Tuning a minibinder against a Capnocytophaga SCP domain-containing protein

The starting design was a 64-residue minibinder that laid its first helix and a small beta sheet against the target, an SCP domain-containing protein from Capnocytophaga.

Target: MMKKLFFLFLALLSLQCSKSQDSETTGSSSNKMLTLINQQRQKGCNCGSNYFKPVPPVKWNKTIEKVAKAHSDDMLKRNELTHYSKNGQDPGRRLTNAGYKWATWAENVAMGQQNEEEAMKSWLESPLHCANIMNAQVTEVGVARSGKYWTQLFAAPYP

Starting binder: MTKEEKKKMENEVLQKMFEKAEEILEENKDEEDEYALFYGEVESDHGTYEFYVSKEGVLPVIEV

Predicted complex (target, then binder):
């Protein structure tokens, strides 16, 4: 009295293996923000009463993105909307400290907008923030959010 | 400050920046480095607005 067991091959669940791809969230958010920025730059903008003609597209820069993230983290930690870091460092100093040798820069910050579209709309409705987005001399951008704080940092490298 | 009042104030600041930028560029007309940046600032009832000027235009660093 012995029943022979047949081996049933159970299909193994595929393991999620994406540790080598830790930038997927950044890439998705950066694609949307870059698209919104370059759509506006391509068509021009009235920043208040000042017309800004179309300008060349900017490229995403991961160093600038990391600087923007660190500043959004700092604003969240201090609960303060500001262009200045803890020791009074401006965006140019923050870029330099990260190894980005800039010829120029421009920065927008925001608090409380829930997504990329809301942040862009708010910046474009502000004449000063709009002028930063339409800046003809910047060539690169990084944007990052931490909690309710956003940092949009533009720059051009020093030749 | 209302949304409309802030927008009006920012528009006036931007116009003052362009006026100041013309002065700064005239003062530095002999500068040969096309990448040179000149510091500027304008005052408003809501604070000091700092910016940089190049031969291509105004590069605002805004909201102190």
């Amino acid at each position: 009295m012995m029943k022979k067991l047949f081996f049933l091959f159970l299909a193994l669940l595929s393991l999620q293996c994406s540790k080598s791809q830790d930038s997927e969230t950044t890439g998705s958010s950066s694609n949307k923000m870059l698209t919104l920025i370059n759509q506006q730059r391509q068509k021009g903008c009235n920043c208040g009463s000042n017309y800004f003609k179309p300008v060349p597209p900017v490229k995403w820069n991961k160093t600038i993105e990391k600087v923007a993230k660190a500043h959004s983290d700092d604003m969240l930690k201090r609960n303060e909307l500001t262009h200045y870091s803890k020791n009074g460092q401006d965006p140019g100093r923050r870029l330099t400290n990260a190894g980005y040798k800039w010829a120029t820069w421009a920065e927008n910050v925001a608090m409380g907008q829930q997504n990329e579209e809301e942040a862009m709309k708010s910046w474009l409705e502000s004449p000063l923030h709009c002028a930063n987005i339409m800046n003809a001399q910047v060539t690169e951008v990084g944007v990052a959010r931490s909690g309710k704080y956003w940092t949009q940092l533009f720059a051009a490298p020093y030749p | 400050m209302t949304k409309e009042e802030k927008k009006k104030m920012e528009n006036e600041v931007l116009q003052k920046m362009f006026e100041k930028a013309e002065e700064i560029l005239e003062e530095n007309k002999d500068e040969e480095d096309e990448y040179a940046l000149f510091y500027g600032e304008v005052e408003s009832d809501h604070g000091t607005y700092e910016f940089y000027v190049s031969k291509e235009g105004v590069l605002p660093v805004i909201e102190v």

The binder's helix, from Lys3 to Phe18, ran past the target's Glu125–Leu128 segment and on toward its Gly48–Phe52 stretch. The binder's strands and loops reached target Tyr84, Trp102–Trp105, Gln137 and Pro159. Every structure and outcome here was computed, and none was measured at the bench. Each variant was compared with the baseline, the best design up to that point.

1. Basically, F18S/G57Y pushed predicted binding downward. Phe18, on the helix, had rested against target Asn50 and Phe52, while Gly57, in the third strand, grazed target Gln137. The variant could not be placed reliably. Losing the aromatic packing is a plausible cause, but the two changes were not separated.

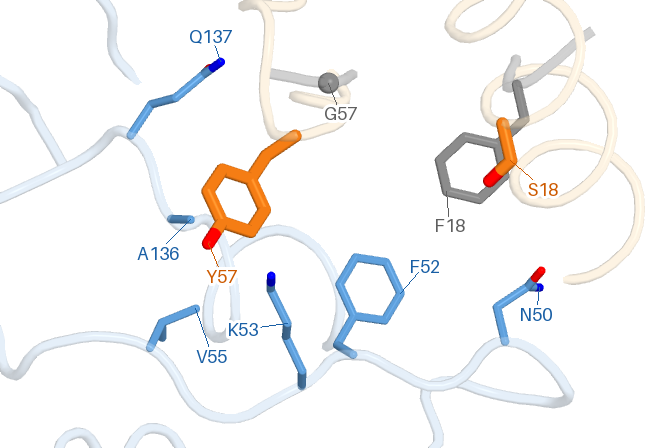
F18S/G57Y near target Asn50, Phe52 and Gln137, with old side chains gray, new ones orange and target residues blue. Only one of the repeated predictions is pictured each time, with dashes for its possible hydrogen bonds; a bond that most other predictions lack is treated as absent in the text.

2. For L14W/L59H, modelled binding worsened sharply. Leu14 had nestled among target Asn50, Pro127, Leu128 and Ala131, and Leu59, in the third strand, lay on target Thr104 and Gln137. No convincing complex emerged. Tryptophan may have been too bulky, or histidine too polar.

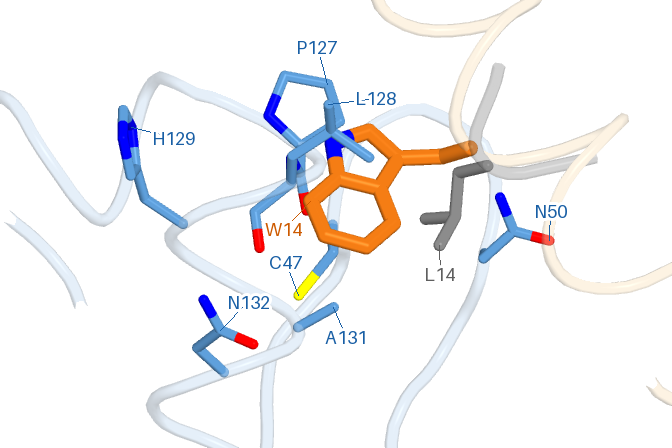
L14W, overlaid on the earlier pose, among target Asn50, Pro127, Leu128 and Ala131.

3. With N11F/G57A in place, the binder was predicted to fall far below the baseline. Asn11, on the helix, had hydrogen-bonded to target Ser49 and touched target Gly48 and Pro127. The new pose was uncertain. A phenyl ring might crowd that loop, though the alanine could also have contributed.

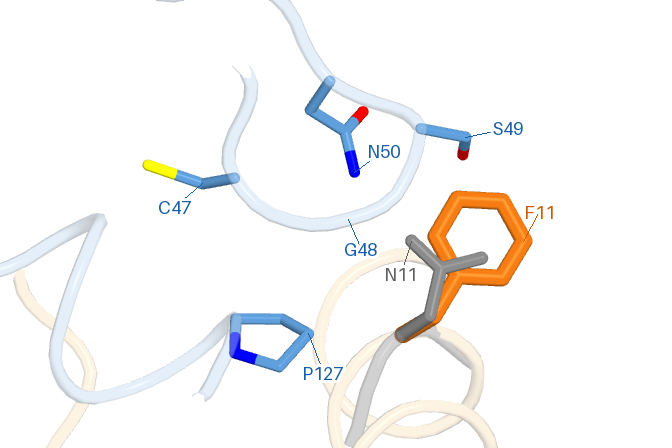
N11F, overlaid on the earlier pose, beside target Gly48, Ser49 and Pro127.

4. The E10P/E50H changes badly hurt computed binding and left no dependable pose. Glu10 had hydrogen-bonded to target Ser126 and leaned on target Pro127 and Leu128; Glu50, in the second strand, had bonded to target Tyr84. Proline, which disrupts helices, is the natural suspect, but it was not tested alone.

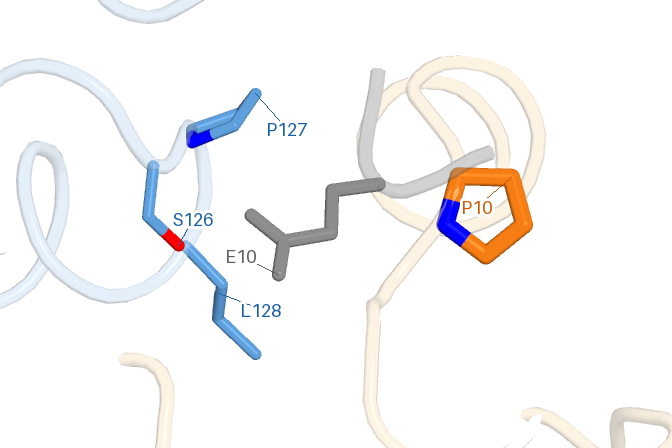
E10P beside target Ser126, Pro127 and Leu128.

5. L14S/D33Y drove predicted binding steeply downward, and the model found no firm placement. Asp33, in a loop, had only brushed target Tyr158. The likelier cause was therefore the small, polar serine, which would leave Leu14's largely hydrophobic seat underfilled.

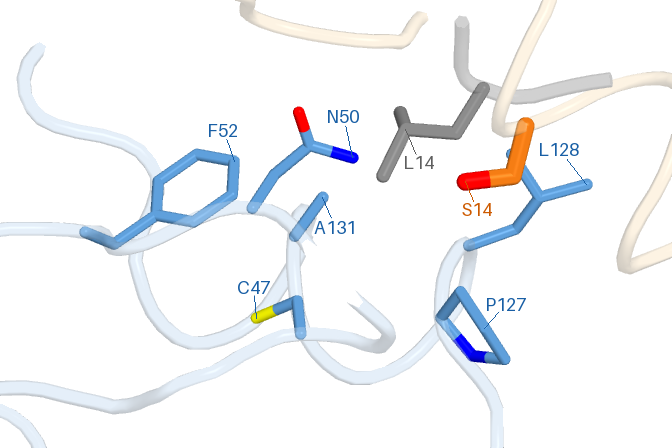
L14S among target Asn50, Pro127, Leu128 and Ala131.

6. For G57F/V61L, modelled binding held, and the baseline was kept. Phe57 merely skimmed target Asn135 and Gln137. Leu61 found no lasting partner where Val61 had met target Trp105, and the binder's Leu59 came off target Thr104. These third-strand contacts apparently contributed little in this arrangement.

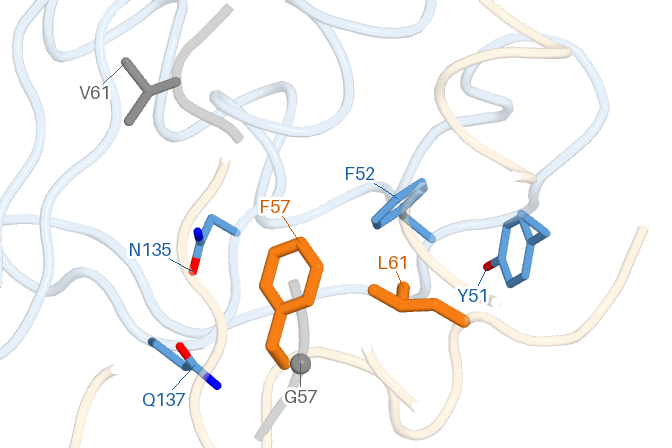
G57F/V61L near target Asn135 and Gln137, with the old binder overlaid on the new pose.

7. Carrying Y49M/I62L, the binder was expected to underperform the baseline. Tyr49, in the second strand, and Ile62, in the third, had both pressed on target Leu128. The variant had no trustworthy pose. Both replacements were hydrophobic, which suggests that shape mattered at one position or both.

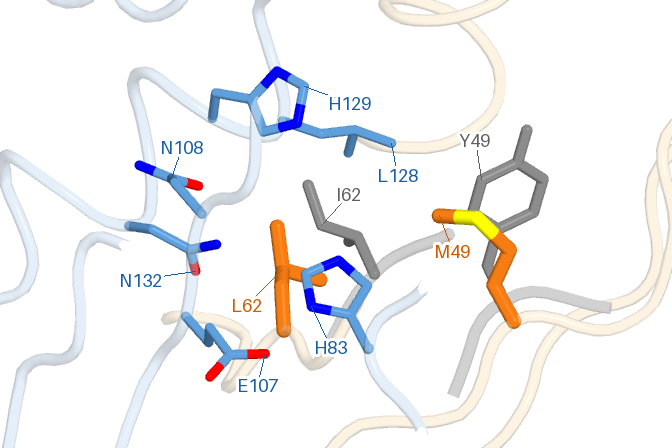
Y49M/I62L, overlaid on the earlier pose, near target His83, Leu128 and His129.

8. The V13M/V64Y changes hurt predicted binding. Val13, on the helix, had touched target Leu128, and the terminal Val64 lay against target Tyr84. Either larger side chain might have fitted poorly, but with the pose unresolved, the contacts could not say which.

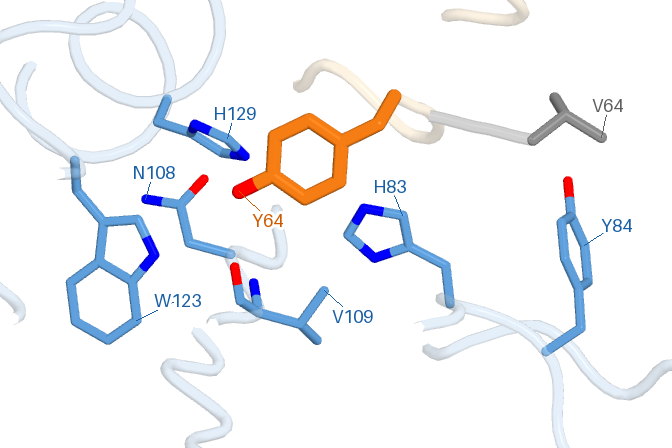
V64Y, overlaid on the earlier pose, near target His83, Tyr84 and Val109.

9. V13M/L14S sent computed binding far downward, again without a credible complex. Both original residues had covered target Leu128. Serine at position 14 had now fared badly with two different partners, which points toward the loss of the leucine without clearing Met13.

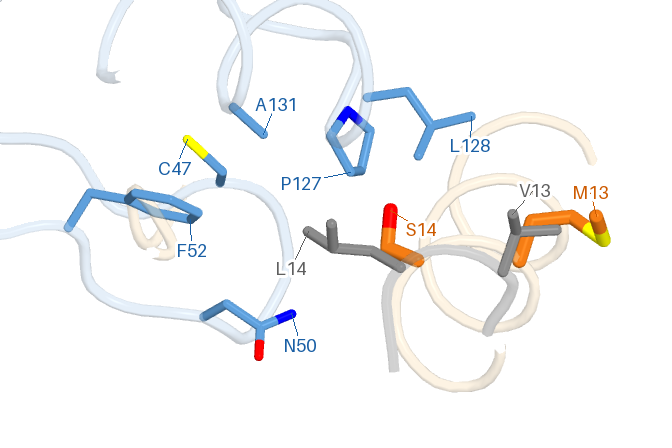
V13M/L14S, overlaid on the earlier pose, near target Pro127, Leu128 and Ala131.

10. For E10I alone, modelled binding deteriorated greatly, and the binder had no well-defined position. Isoleucine offers packing surface for target Pro127 and Leu128, but cannot replace the hydrogen bond to target Ser126. Glutamate's polar tip, and perhaps its better fit in a helix, therefore seemed important.

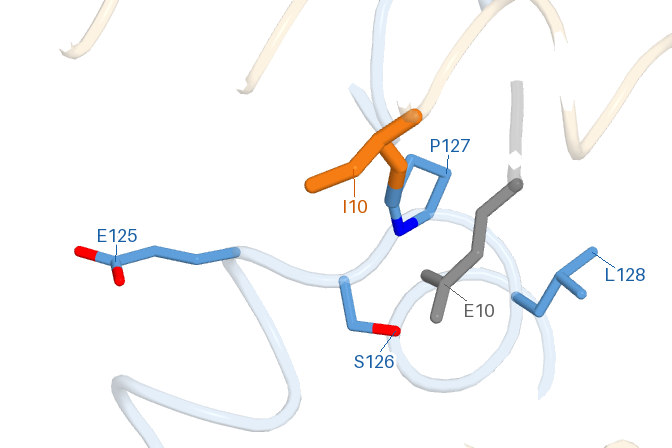
E10I beside target Ser126, Pro127 and Leu128.

11. With N11G/L37P in place, the binder was predicted to match the baseline, which stayed. Gly11 gave up the hydrogen bonds to target Ser49 and only grazed target Asn50 and Pro127. In the binder's loop, Pro37 sat on target Trp102 as leucine had. Asn11's bonds thus looked dispensable.

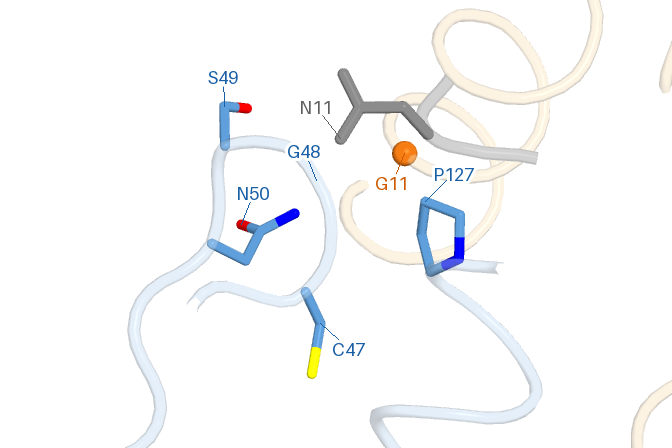
N11G beside target Gly48, Ser49, Asn50 and Pro127.

12. The E63K/V64T changes helped predicted binding and became the new baseline. Glu63 had brushed target His83 and His129; Lys63 brushed only the former. Thr64 traded valine's packing on target Tyr84 for glancing contact with target His83, Val109 and His129. The binder's Lys3 also lost its salt bridge to target Glu125. These contacts did not explain the gain, and neither change can take sole credit.

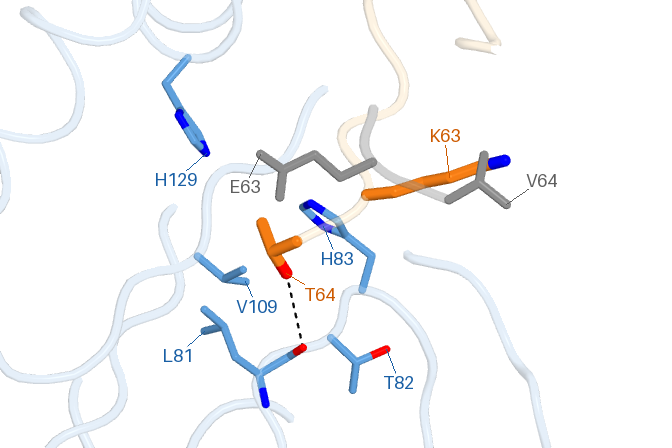
E63K/V64T near target His83, Val109 and His129, with the old binder overlaid on the new pose.

13. P60T pushed modelled binding strongly upward and was carried forward. Pro60, in the third strand, had lain on target Leu128. Thr60 instead packed against target Trp105 and Ala106 and hydrogen-bonded to the Trp105 backbone. The binder's Tyr52, Tyr35 and Glu10 gained packing on target Trp105, Tyr158 and Ser126, respectively, while its Asn11 and Glu56 lost some. Replacing proline with a strand-favoring residue probably let the sheet settle against the target.

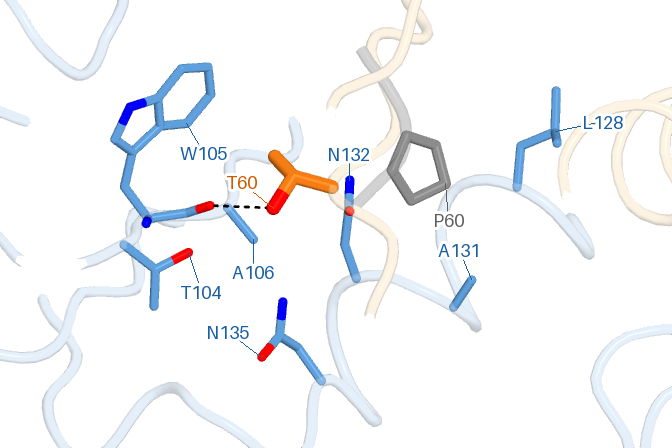
P60T near target Trp105, Ala106 and Leu128.

14. For Y49K, computed binding worsened markedly. Tyrosine had covered target Leu128, whereas lysine made no persistent contact. The binder's Glu10 also lost its packing on target Ser126 and its bond to the Leu128 backbone, and its Asn11 lost a bond to target Asn50. The ring seemed both to shield the leucine and to steady the neighboring helix.

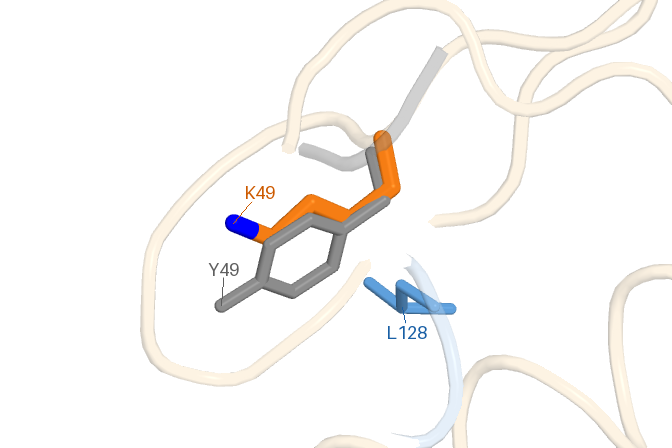
Y49K beside target Leu128.

15. With L59Y/I62V in place, predicted binding fell well short of the baseline. By now Leu59 made a backbone hydrogen bond to target Asn135, and Ile62 packed on target His83 and Trp105. Tyr59 lost that bond, and the shorter Val62 scarcely reached the histidine. The same helix contacts disappeared as with Y49K, suggesting that one or both changes had unseated the binder more widely.

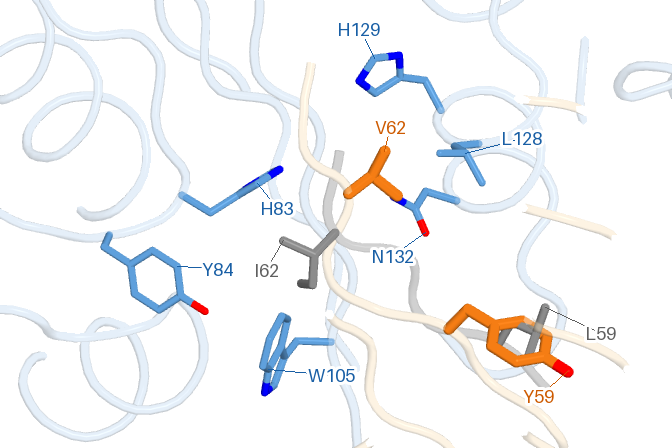
L59Y/I62V near target His83, Trp105 and Asn132.

16. The E50N change was neutral for modelled binding and was not kept. The shorter asparagine only grazed target Tyr84, losing glutamate's hydrogen bond. The binder's Lys3 regained its salt bridge to target Glu125, while its Thr64 left target Val109. The Tyr84 bond appeared minor, or its loss was offset.

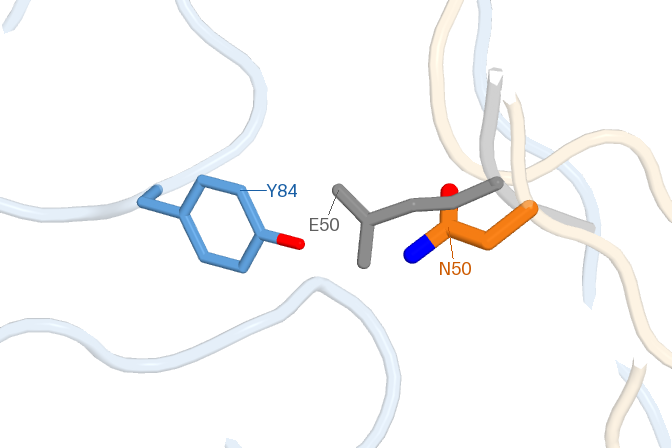
E50N beside target Tyr84.

17. K7A/T60V left predicted binding about where it was, so the baseline stood. Ala7 retained only a trace of lysine's contact with target Pro127. Val60 packed on target Trp105 and Ala106 without threonine's hydrogen bond. The earlier gain therefore probably owed more to removing proline and supplying a beta-branched side chain than to the hydroxyl.

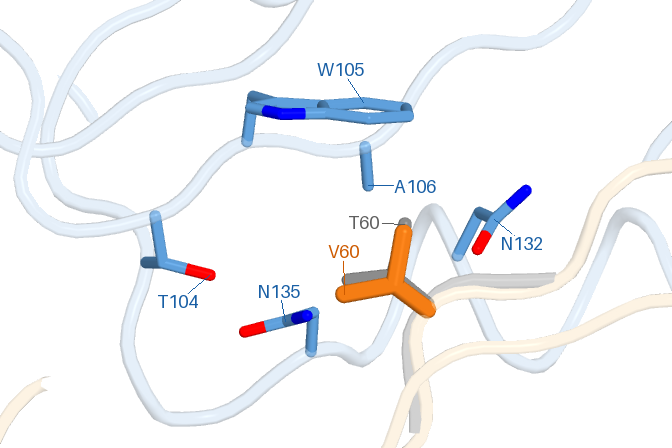
T60V beside target Trp105 and Ala106.

18. For N11E, computed binding held, and the baseline remained. Glu11 kept the bond to the backbone of target Ser49 and packed on target Gly48 and Pro127, but lost asparagine's other bonds to target Ser49 and Asn50. As with glycine, that polar network seemed optional.

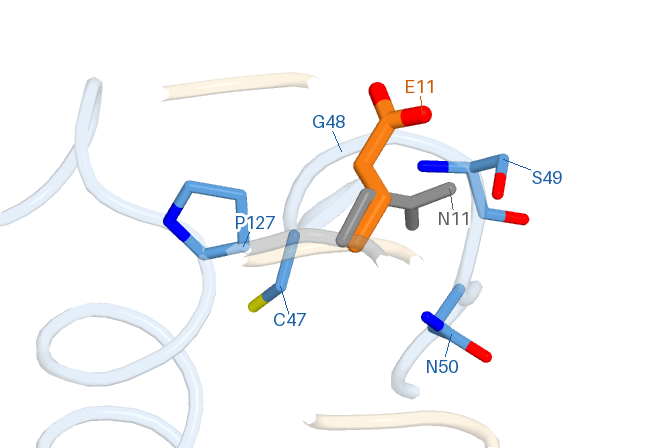
N11E beside target Gly48, Ser49, Asn50 and Pro127.

The best design was variant 13, which carried P60T/E63K/V64T. It had a confidently modelled interface and was predicted to bind far better than the start.

Final binder: MTKEEKKKMENEVLQKMFEKAEEILEENKDEEDEYALFYGEVESDHGTYEFYVSKEGVLTVIKT

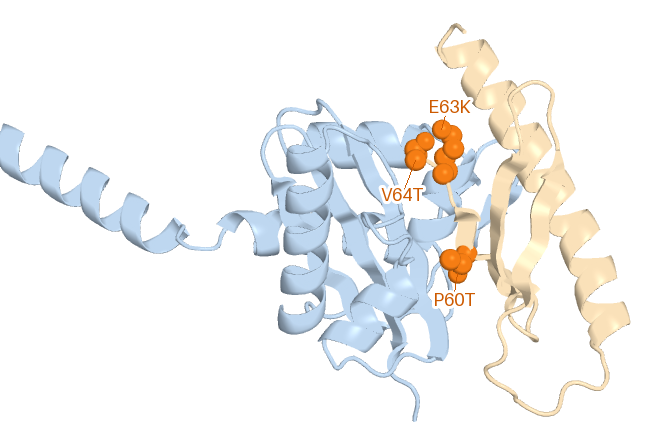
The final complex, with the target pale blue, the binder pale orange and side chains that differ from the start as orange spheres.

The predictions favor a binder that surrounds target Leu128 with well-fitted hydrophobic side chains and caps the neighboring Ser126 with a polar one. On the binder, the clearest preferences were for Glu10 and aromatic Tyr49, and for a small beta-branched residue at position 60, against target Trp105 and Ala106. Paired changes also supported keeping Leu14 and, less directly, Val13, Phe18, Leu59 and Ile62. Lys63 and Thr64 were favored together, in a tail that finally lay along target Leu81, His83, Val109 and His129. Binder positions 7, 11, 37 and 50 looked more forgiving, although bulk at 11 remained suspect. The modelling argues against proline at 60, isoleucine or proline at 10, lysine at 49, and probably anything much smaller or larger than leucine at 14.